The target is a DUF6089 domain-containing protein from Bacteroidota.

Target sequence: MKKGNIKSLLGLFLVALCSIGTADAQKWFRTSSLEFGLIGGFSHYSGELTRPTFESRGFKPSVGLITRYTPVQRITFRLSAQYGQLEGRDDWYDDANGINRNLSFQSDLWDFTGAMEVNLRRMDPRMKSGIFPYVFTGVSVFKFNPKAVFEYDPASPIATYLGSPYLELADRDGELVELQPLGTEGQETTEFNERRRYALTQISIPVGGGLKFKLNHKWTLGVEYGMRFTFTDYLDDVSDSYVDPVRLLSQYGAMSAAMADRGPERREENDARGTPDSNDVYGIFGVTFTYRLYGNRPACPTF

Starting minibinder sequence: MRRIEFLRLFFELIALAQDGPIDREDIRLFMEFAMAVFDADDNGDNWDDRLLEEFKAFLERYREYREEKRRR

Predicted complex (target, then binder):
């Protein structure tokens, strides 16, 4: 298995599941535990408006709650609810898109994840402390809403092209504008009716790993990273191509036209705005701090 | 202190991964490391030391891969 694909990850989780039914089965049910705690760290975005996968300028604080149920030593199920923020900006970069496209976004992020963790070391309850590497995957439901600040510039190319309808936006300078309702790539216009406005609540697949540091019988400290693979190109409101601003003006209004084309030079219809068919990702670095409420014990000891 | 050394290695891994995009080969290397740790006998007295050696060996291989990737 040299290519590092979904089959490799699925293979690891299948091996872990098969391990539940092997030599330690009767011990494993006696070692279950329930933990509750906090997870804090940083969220980040990777897509059309960033260049490296981990753009540190886009790291935003993240905070959440986590609960973990460990029915057997190798397998932990977790539920988490996390809040963070996403940001991407072309003007972080000196390349052609950084100068000529000049797009940006910021968004709140709510991430609700159910996942299975595979503990790479068995979490034996007899150990008071220890280091337990793990990997995880599952399903996330996330909510996002990409926004951008409108900067009124009546000398801009878009202002010149739109004319007097743009001038009516003067009292909206500095407004943080929701991008999804604007249909900035012509979504659901007569000319681009195959493009649909993206949903603001979607599913992603988290894949990640980390280290658990069991400090004593009650407290566990951990560090982790989970990348979430989305099924959308529009996490940043950028996917396909530019639309003639006159079409946006006539069907959606001046703000839609202005926010679709923010560069120092006018873009032509069907000029590339992003890379279609390349889904965006977001990720969350986390530090966990969990308290073990209780685990099961055998009811009847023997000599 | 083993915990401090493991944290140092974890953040070193993050620093290496931060230098450029993550592709299929990065994921393959991570999965090879995870499988090696999963398959290891975790009953031994020196498990922490063996994990530390395995993590260091993985980081050397991953650093070489990231440096090769940068040269392209």
């Amino acid at each position: 298995m040299k290519k590092g694909n979904i089959k490799s990850l699925l293979g690891l989780f299948l091996v872990a599941l098969c391990s539940i039914g092997t030599a330690d089965a009767q011990k494993w049910f006696r070692t279950s535990s329930l933990e509750f705690g906090l997870i804090g760290g940083f969220s980040h975005y990777s897509g059309e408006l960033t260049r490296p996968t981990f753009e540190s300028r886009g790291f935003k604080p993240s905070v959440g709650l986590i609960t973990r149920y460990t029915p057997v030593q190798r397998i932990t199920f977790r539920l988490s609810a996390q809040y963070g923020q996403l940001e991407g900006r072309d003007d972080w970069y000196d390349d052609a898109n950084g100068i000529n496209r000049n797009l940006s976004f910021q968004s709140d992020l709510w991430d609700f994840t159910g996942a299975m963790e595979v503990n790479l070391r068995r979490m034996d309850p007899r150990m008071k402390s220890g280091i337990f590497p793990y990997v995880f995957t599952g399903v996330s439901v996330f909510k996002f809403n990409p926004k951008a600040v409108f900067e009124y510039d009546p000398a801009s190319p878009i202002a010149t092209y739109l004319g007097s309808p743009y001038l009516e936006l003067a009292d909206r300078d500095g407004e943080l504008v929701e991008l999804q309702p604007l249909g900035t790539e012509g979504q659901e216009t007569t000319e681009f009716n195959e493009r649909r406005r993206y949903a603001l609540t979607q599913i992603s697949i988290p894949v990640g790993g980390g280290l658990k540091f069991k400090l004593n019988h009650k407290w566990t400290l951990g560090v982790e990273y989970g990348m979430r693979f989305t099924f959308t190109d529009y996490l940043d409101d950028v996917s396909d191509s530019y639309v003639d601003p006159v079409r946006l003006l006539s069907q959606y209004g001046a703000m839609s036209a202005a926010m679709a084309d923010r560069g120092p030079e006018r873009r032509e219809e069907n000029d590339a705005r992003g890379t279609p068919d390349s889904n965006d990702v977001y990720g969350i670095f986390g530090v966990t701090f969990t308290y073990r409420l209780y685990g099961n014990r055998p009811a009847c000891p023997t000599f | 202190m083993r915990r401090i050394e493991f944290l140092r290695l974890f953040f070193e891994l993050i620093a290496l991964a931060q230098d450029g995009p993550i592709d299929r080969e990065d994921i393959r290397l991570f999965m090879e490391f995870a499988m090696a740790v999963f398959d290891a006998d975790d009953n031994g007295d020196n498990w922490d030391d063996r994990l530390l050696e395995e993590f260091k060996a993985f980081l050397e291989r991953y650093r070489e891969y990231r440096e090769e990737k940068r040269r392209r």

All structures and binding outcomes here are a model's predictions, computed rather than measured.

## Variant 1: D42L

D42L replaces an aspartate in the loop after the binder's second helix, and computed binding falls far below that of the starting design, the first reference. Asp42 lies against target Arg121 and Arg122, forming a salt bridge with Arg122 and a hydrogen bond to its backbone. Leucine's side chain can do neither, and the variant cannot be placed reliably on the target. This basic patch appears to need a polar, probably acidic, partner.

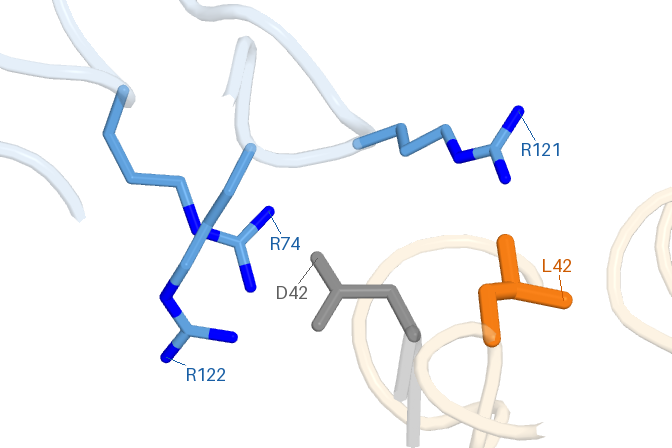
D42L laid onto the reference pose near target Arg74, Arg121 and Arg122, with the old side chain gray, the new one orange and target residues blue. Here and below, any dashes link polar atoms that lie close in one sampled model; the text counts only contacts that most of the models share.

## Variant 2: P21Y

P21Y, in the loop between the binder's first two helices, scores below the reference. Pro21 only grazes target Thr53, yet with tyrosine the bound arrangement becomes uncertain. So light a contact explains little; proline's restricted backbone may instead help to shape the loop.

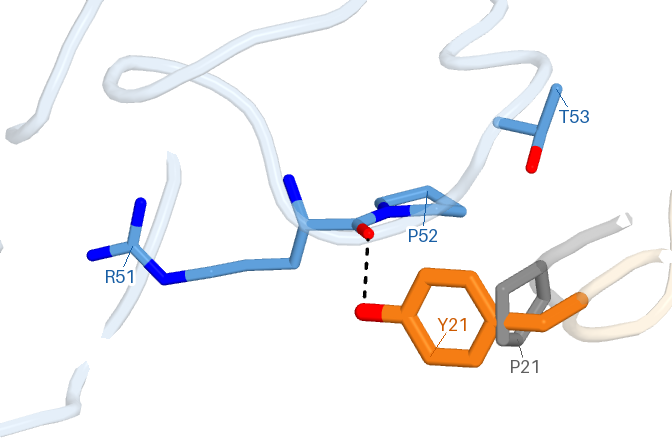
P21Y beside target Arg51, Pro52 and Thr53.

## Variant 3: F38W

F38W enlarges an aromatic residue in the binder's second helix and leaves computed binding about level. Phe38 touches target Leu12, Val15, Arg74, Val118 and Leu120, and its backbone hydrogen-bonds to Arg74. Tryptophan retains only the packing against Arg74.

Nearby, binder Asp42 loses its packing and hydrogen bond with target Arg122, while binder Asp41 gains a salt bridge to Arg74, contact with Arg121 and a backbone hydrogen bond to Arg122. These gains may offset the lost hydrophobic packing. The reference keeps Phe38.

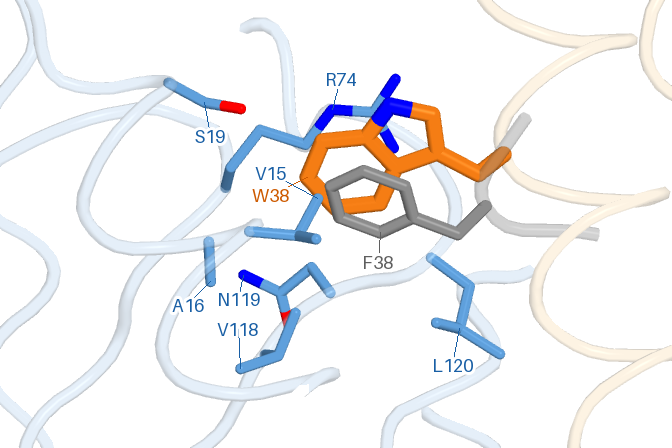
F38W among target residues including Val15, Arg74, Val118 and Leu120.

## Variant 4: V37A

With V37A, also in the second helix, computed binding goes down steeply. Val37 rests against target Leu120, whereas the alanine variant has no dependable position on the target. A lone methyl group is probably too short to maintain this hydrophobic contact.

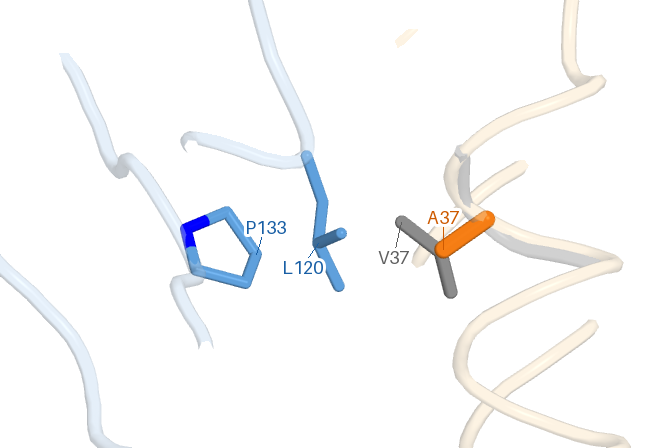
V37A next to target Leu120 and Pro133.

## Variant 5: A34F

A34F adds a ring one turn earlier on the same helix, and the variant scores below the reference. Ala34 also meets target Leu120, but with phenylalanine the model is unsure how the chains fit together. The helix may lie too close to the target here to admit a bulky group, even a hydrophobic one.

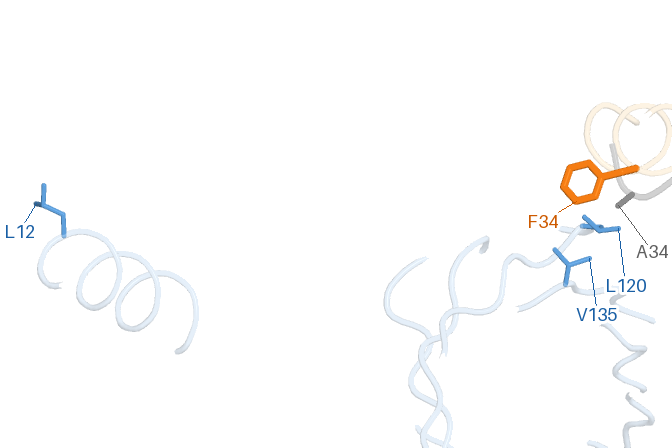
A34F with target Leu12, Leu120 and Val135.

## Variant 6: F6A

F6A removes a ring from the binder's first helix, and computed binding goes up sharply. Phe6 contacts target Ile131 and Phe213. Alanine keeps only Phe213, while Asp48 and Leu51 of the binder's third helix now reach Ile131. A plausible reading is that the ring stands in the way of that helix, so a residue can make contacts and still obstruct a better arrangement. This variant becomes the reference.

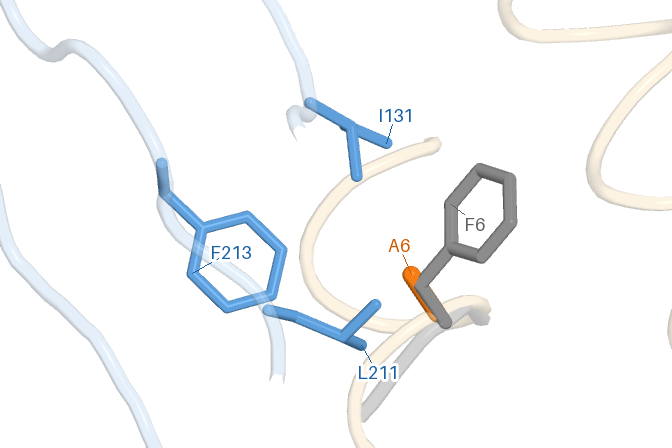
F6A facing target Ile131, Leu211 and Phe213.

## Variant 7: N46L

N46L, in the loop just before the binder's third helix, scores far below the new reference. Asn46 has no lasting contact with the target, yet leucine leaves the complex poorly defined. Direct contacts do not account for this. Asparagine often caps the start of a helix through a side-chain hydrogen bond, and it may thereby position binder Trp47 and Asp48.

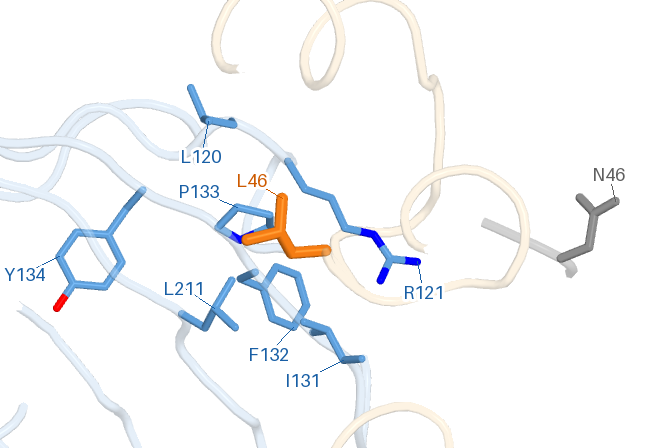
N46L laid onto the reference pose, with target residues including Arg121, Ile131 and Pro133.

## Variant 8: V37I

V37I lengthens a second-helix side chain by one carbon, and computed binding goes down. Isoleucine keeps valine's contact with target Leu120 and adds Pro133. However, binder Trp47 loses Pro133, binder Leu7 loses target Phe213, and the salt bridge from binder Asp42 to target Arg122 disappears. The extra bulk seems to displace other parts of the binder. Together with V37A, this suggests a space closely matched to valine.

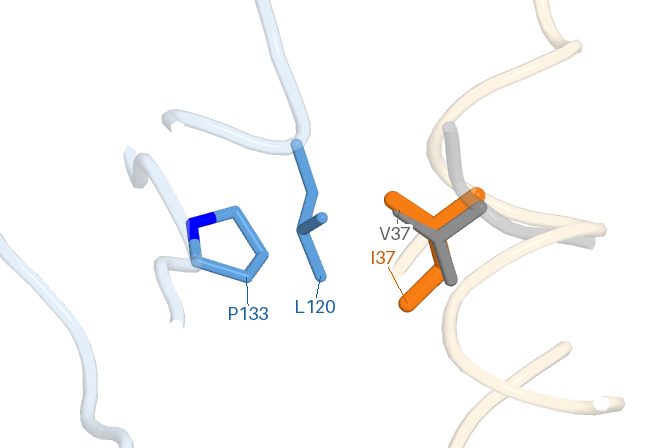
V37I beside target Leu120 and Pro133.

## Variant 9: R3A

R3A, near the start of the binder's first helix, scores below the reference. Arg3 lies along target Phe213 and Leu215 and hydrogen-bonds to the backbone of Lys214; alanine touches only Phe213. Arginine probably suits this strand because its long aliphatic stem can cover hydrophobic side chains while its polar tip reaches the backbone.

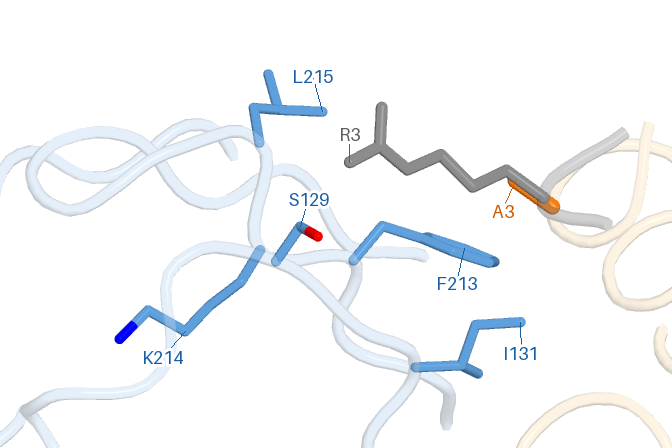
R3A with target residues including Phe213, Lys214 and Leu215.

## Variant 10: Q18L

After Q18L, at the far end of the first helix, computed binding is essentially unchanged. Gln18 leans on target Phe54, whereas leucine meets target Phe59 and Tyr225, and binder Gly20 gains a main-chain hydrogen bond with target Pro52. The exchange of aromatic partners appears to be an even trade, and the edit is not carried forward.

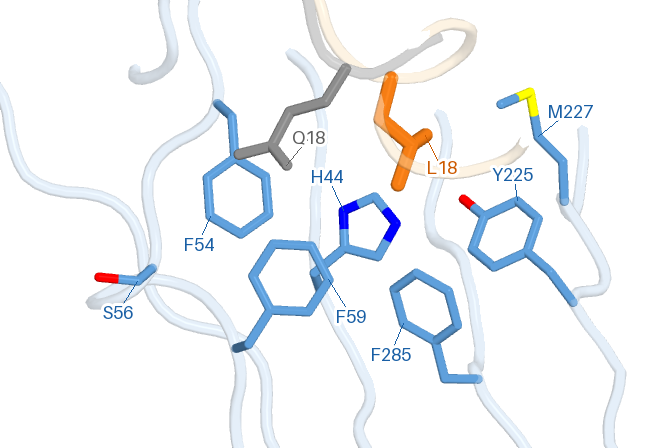
Q18L among target residues including Phe54, Phe59 and Tyr225.

## Variant 11: L51A

L51A shortens a side chain in the binder's third helix and scores far below the reference. Leu51 covers target Ile131 and Pro133, while alanine makes no persistent contact. Binder Arg3 picks up Ile131, but binder Leu7 loses target Phe213. The size of the drop suggests that hydrophobic bulk at position 51 anchors this side of the interface.

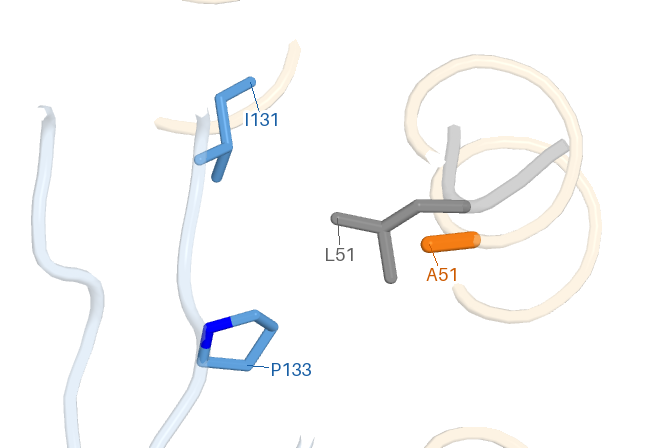
L51A opposite target Ile131 and Pro133.

## Variant 12: L51F

L51F places an aromatic ring at the same position, and computed binding goes up. Phenylalanine preserves leucine's contacts with target Ile131 and Pro133 and extends to Leu211. Binder Asp48 also gains a hydrogen bond to the backbone of Ile131. The order of alanine, leucine and phenylalanine is consistent with progressively fuller coverage of a hydrophobic patch. The reference is now F6A+L51F.

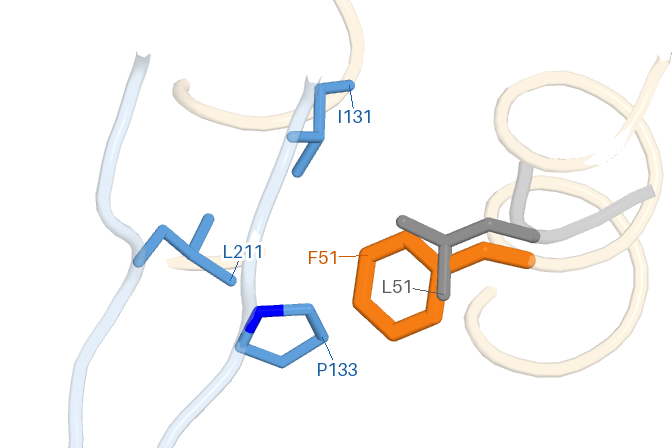
L51F opposite target Ile131, Pro133 and Leu211.

## Variant 13: A15P

A15P, within the binder's first helix, scores below this reference. Neither residue engages the target consistently, but binder Met35 loses target Leu12, and binder Asp48 loses its hydrogen bond to target Ile131. Proline lacks the amide hydrogen that a helix relies on, so a local distortion may spread to these distant contacts.

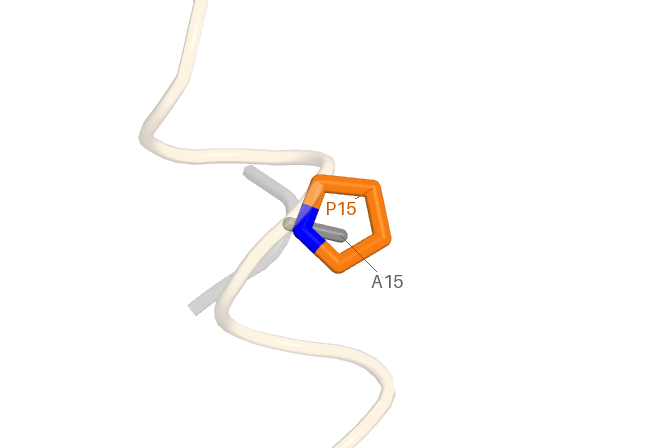
A15P, with no target residue near enough to be drawn.

## Variant 14: F10W

F10W enlarges a ring in the middle of the first helix, and computed binding goes down by a wide margin. Phe10 sits against target Leu211, Val223, Glu224 and Phe285; tryptophan keeps all but Phe285. On the binder's second helix, Met35 loses target Leu12, and Phe38 loses both target Val15 and its backbone hydrogen bond to Arg74. The larger indole may act as a wedge against the target's strands, shifting the neighboring helix.

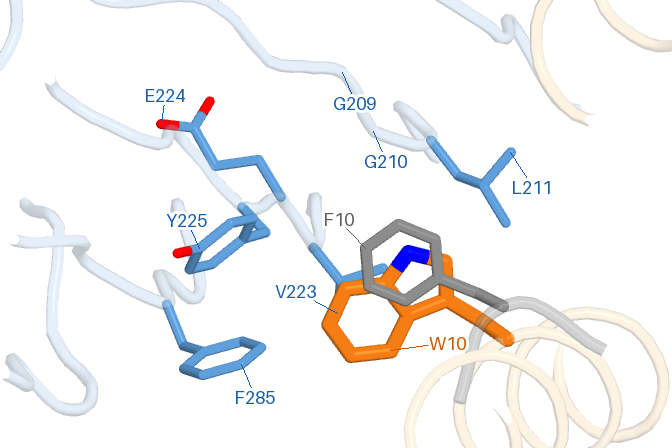
F10W against target residues including Leu211, Val223, Glu224 and Phe285.

## Variant 15: N46L

N46L, now made in the F6A+L51F background, scores far below the reference. As before, the loop asparagine has no stable partner on the target, and the leucine variant yields no trustworthy bound arrangement. The repeat supports a role in the binder's own structure, although helix capping remains an inference.

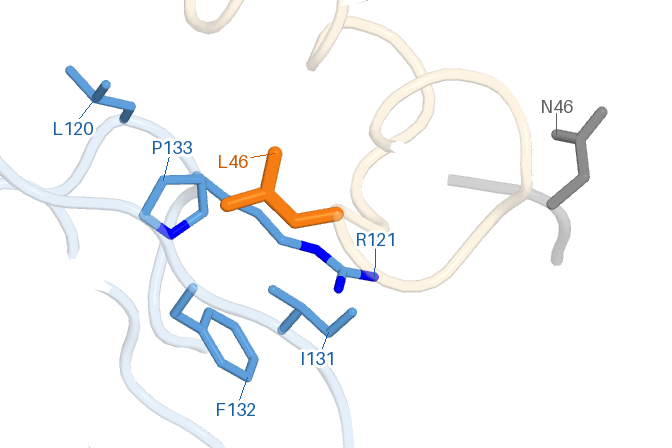
N46L laid onto the reference pose near target Leu120, Arg121, Ile131, Phe132 and Pro133.

## Variant 16: Q18A

Q18A trims the glutamine at the end of the first helix and scores on a par with the reference. Alanine still touches target Phe54, as glutamine does. Taken with Q18L, this implies that the amide group contributes little. Gln18 is retained.

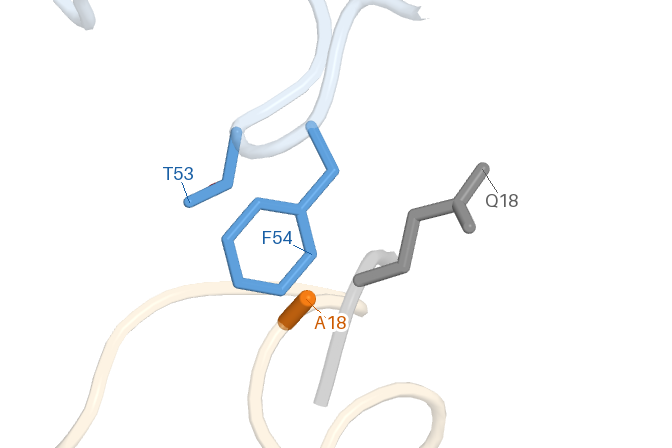
Q18A beside target Thr53 and Phe54.

## The final design

The best design is F6A+L51F, which has a confidently modelled interface and computed binding far above that of the start.

Final sequence: MRRIEALRLFFELIALAQDGPIDREDIRLFMEFAMAVFDADDNGDNWDDRFLEEFKAFLERYREYREEKRRR

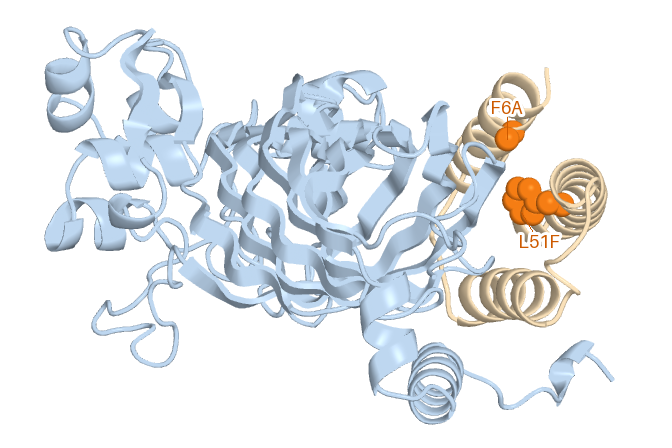
The final complex, with the target pale blue, the binder pale orange and the side chains changed by F6A+L51F as orange spheres.

Against this target, the predictions favor a hydrophobic face whose side chains are sized position by position. Binder position 51 does best with a large group, phenylalanine, over target Ile131, Pro133 and Leu211, while position 6 does better with a small one beside target Phe213. Phenylalanine is preferred at position 10, against the target's strands, and alanine at 34 and valine at 37 suit target Leu120. Position 38 accepts either aromatic residue tried, and position 18 tolerates glutamine, leucine or alanine.

Around this face, the predictions favor polar partners: binder Arg3 for the backbone of target Lys214, and binder Asp42 for target Arg122. Binder Asp48 pairs with target Arg121, though no edit tests it. Binder Asn46 and Pro21 are worth keeping despite little or no target contact. The changes to avoid, by computed binding, are added bulk at positions 10, 34 and 37, truncation at 3, 37 and 51, leucine at 42 or 46, tyrosine at 21, and proline at 15 in the first helix.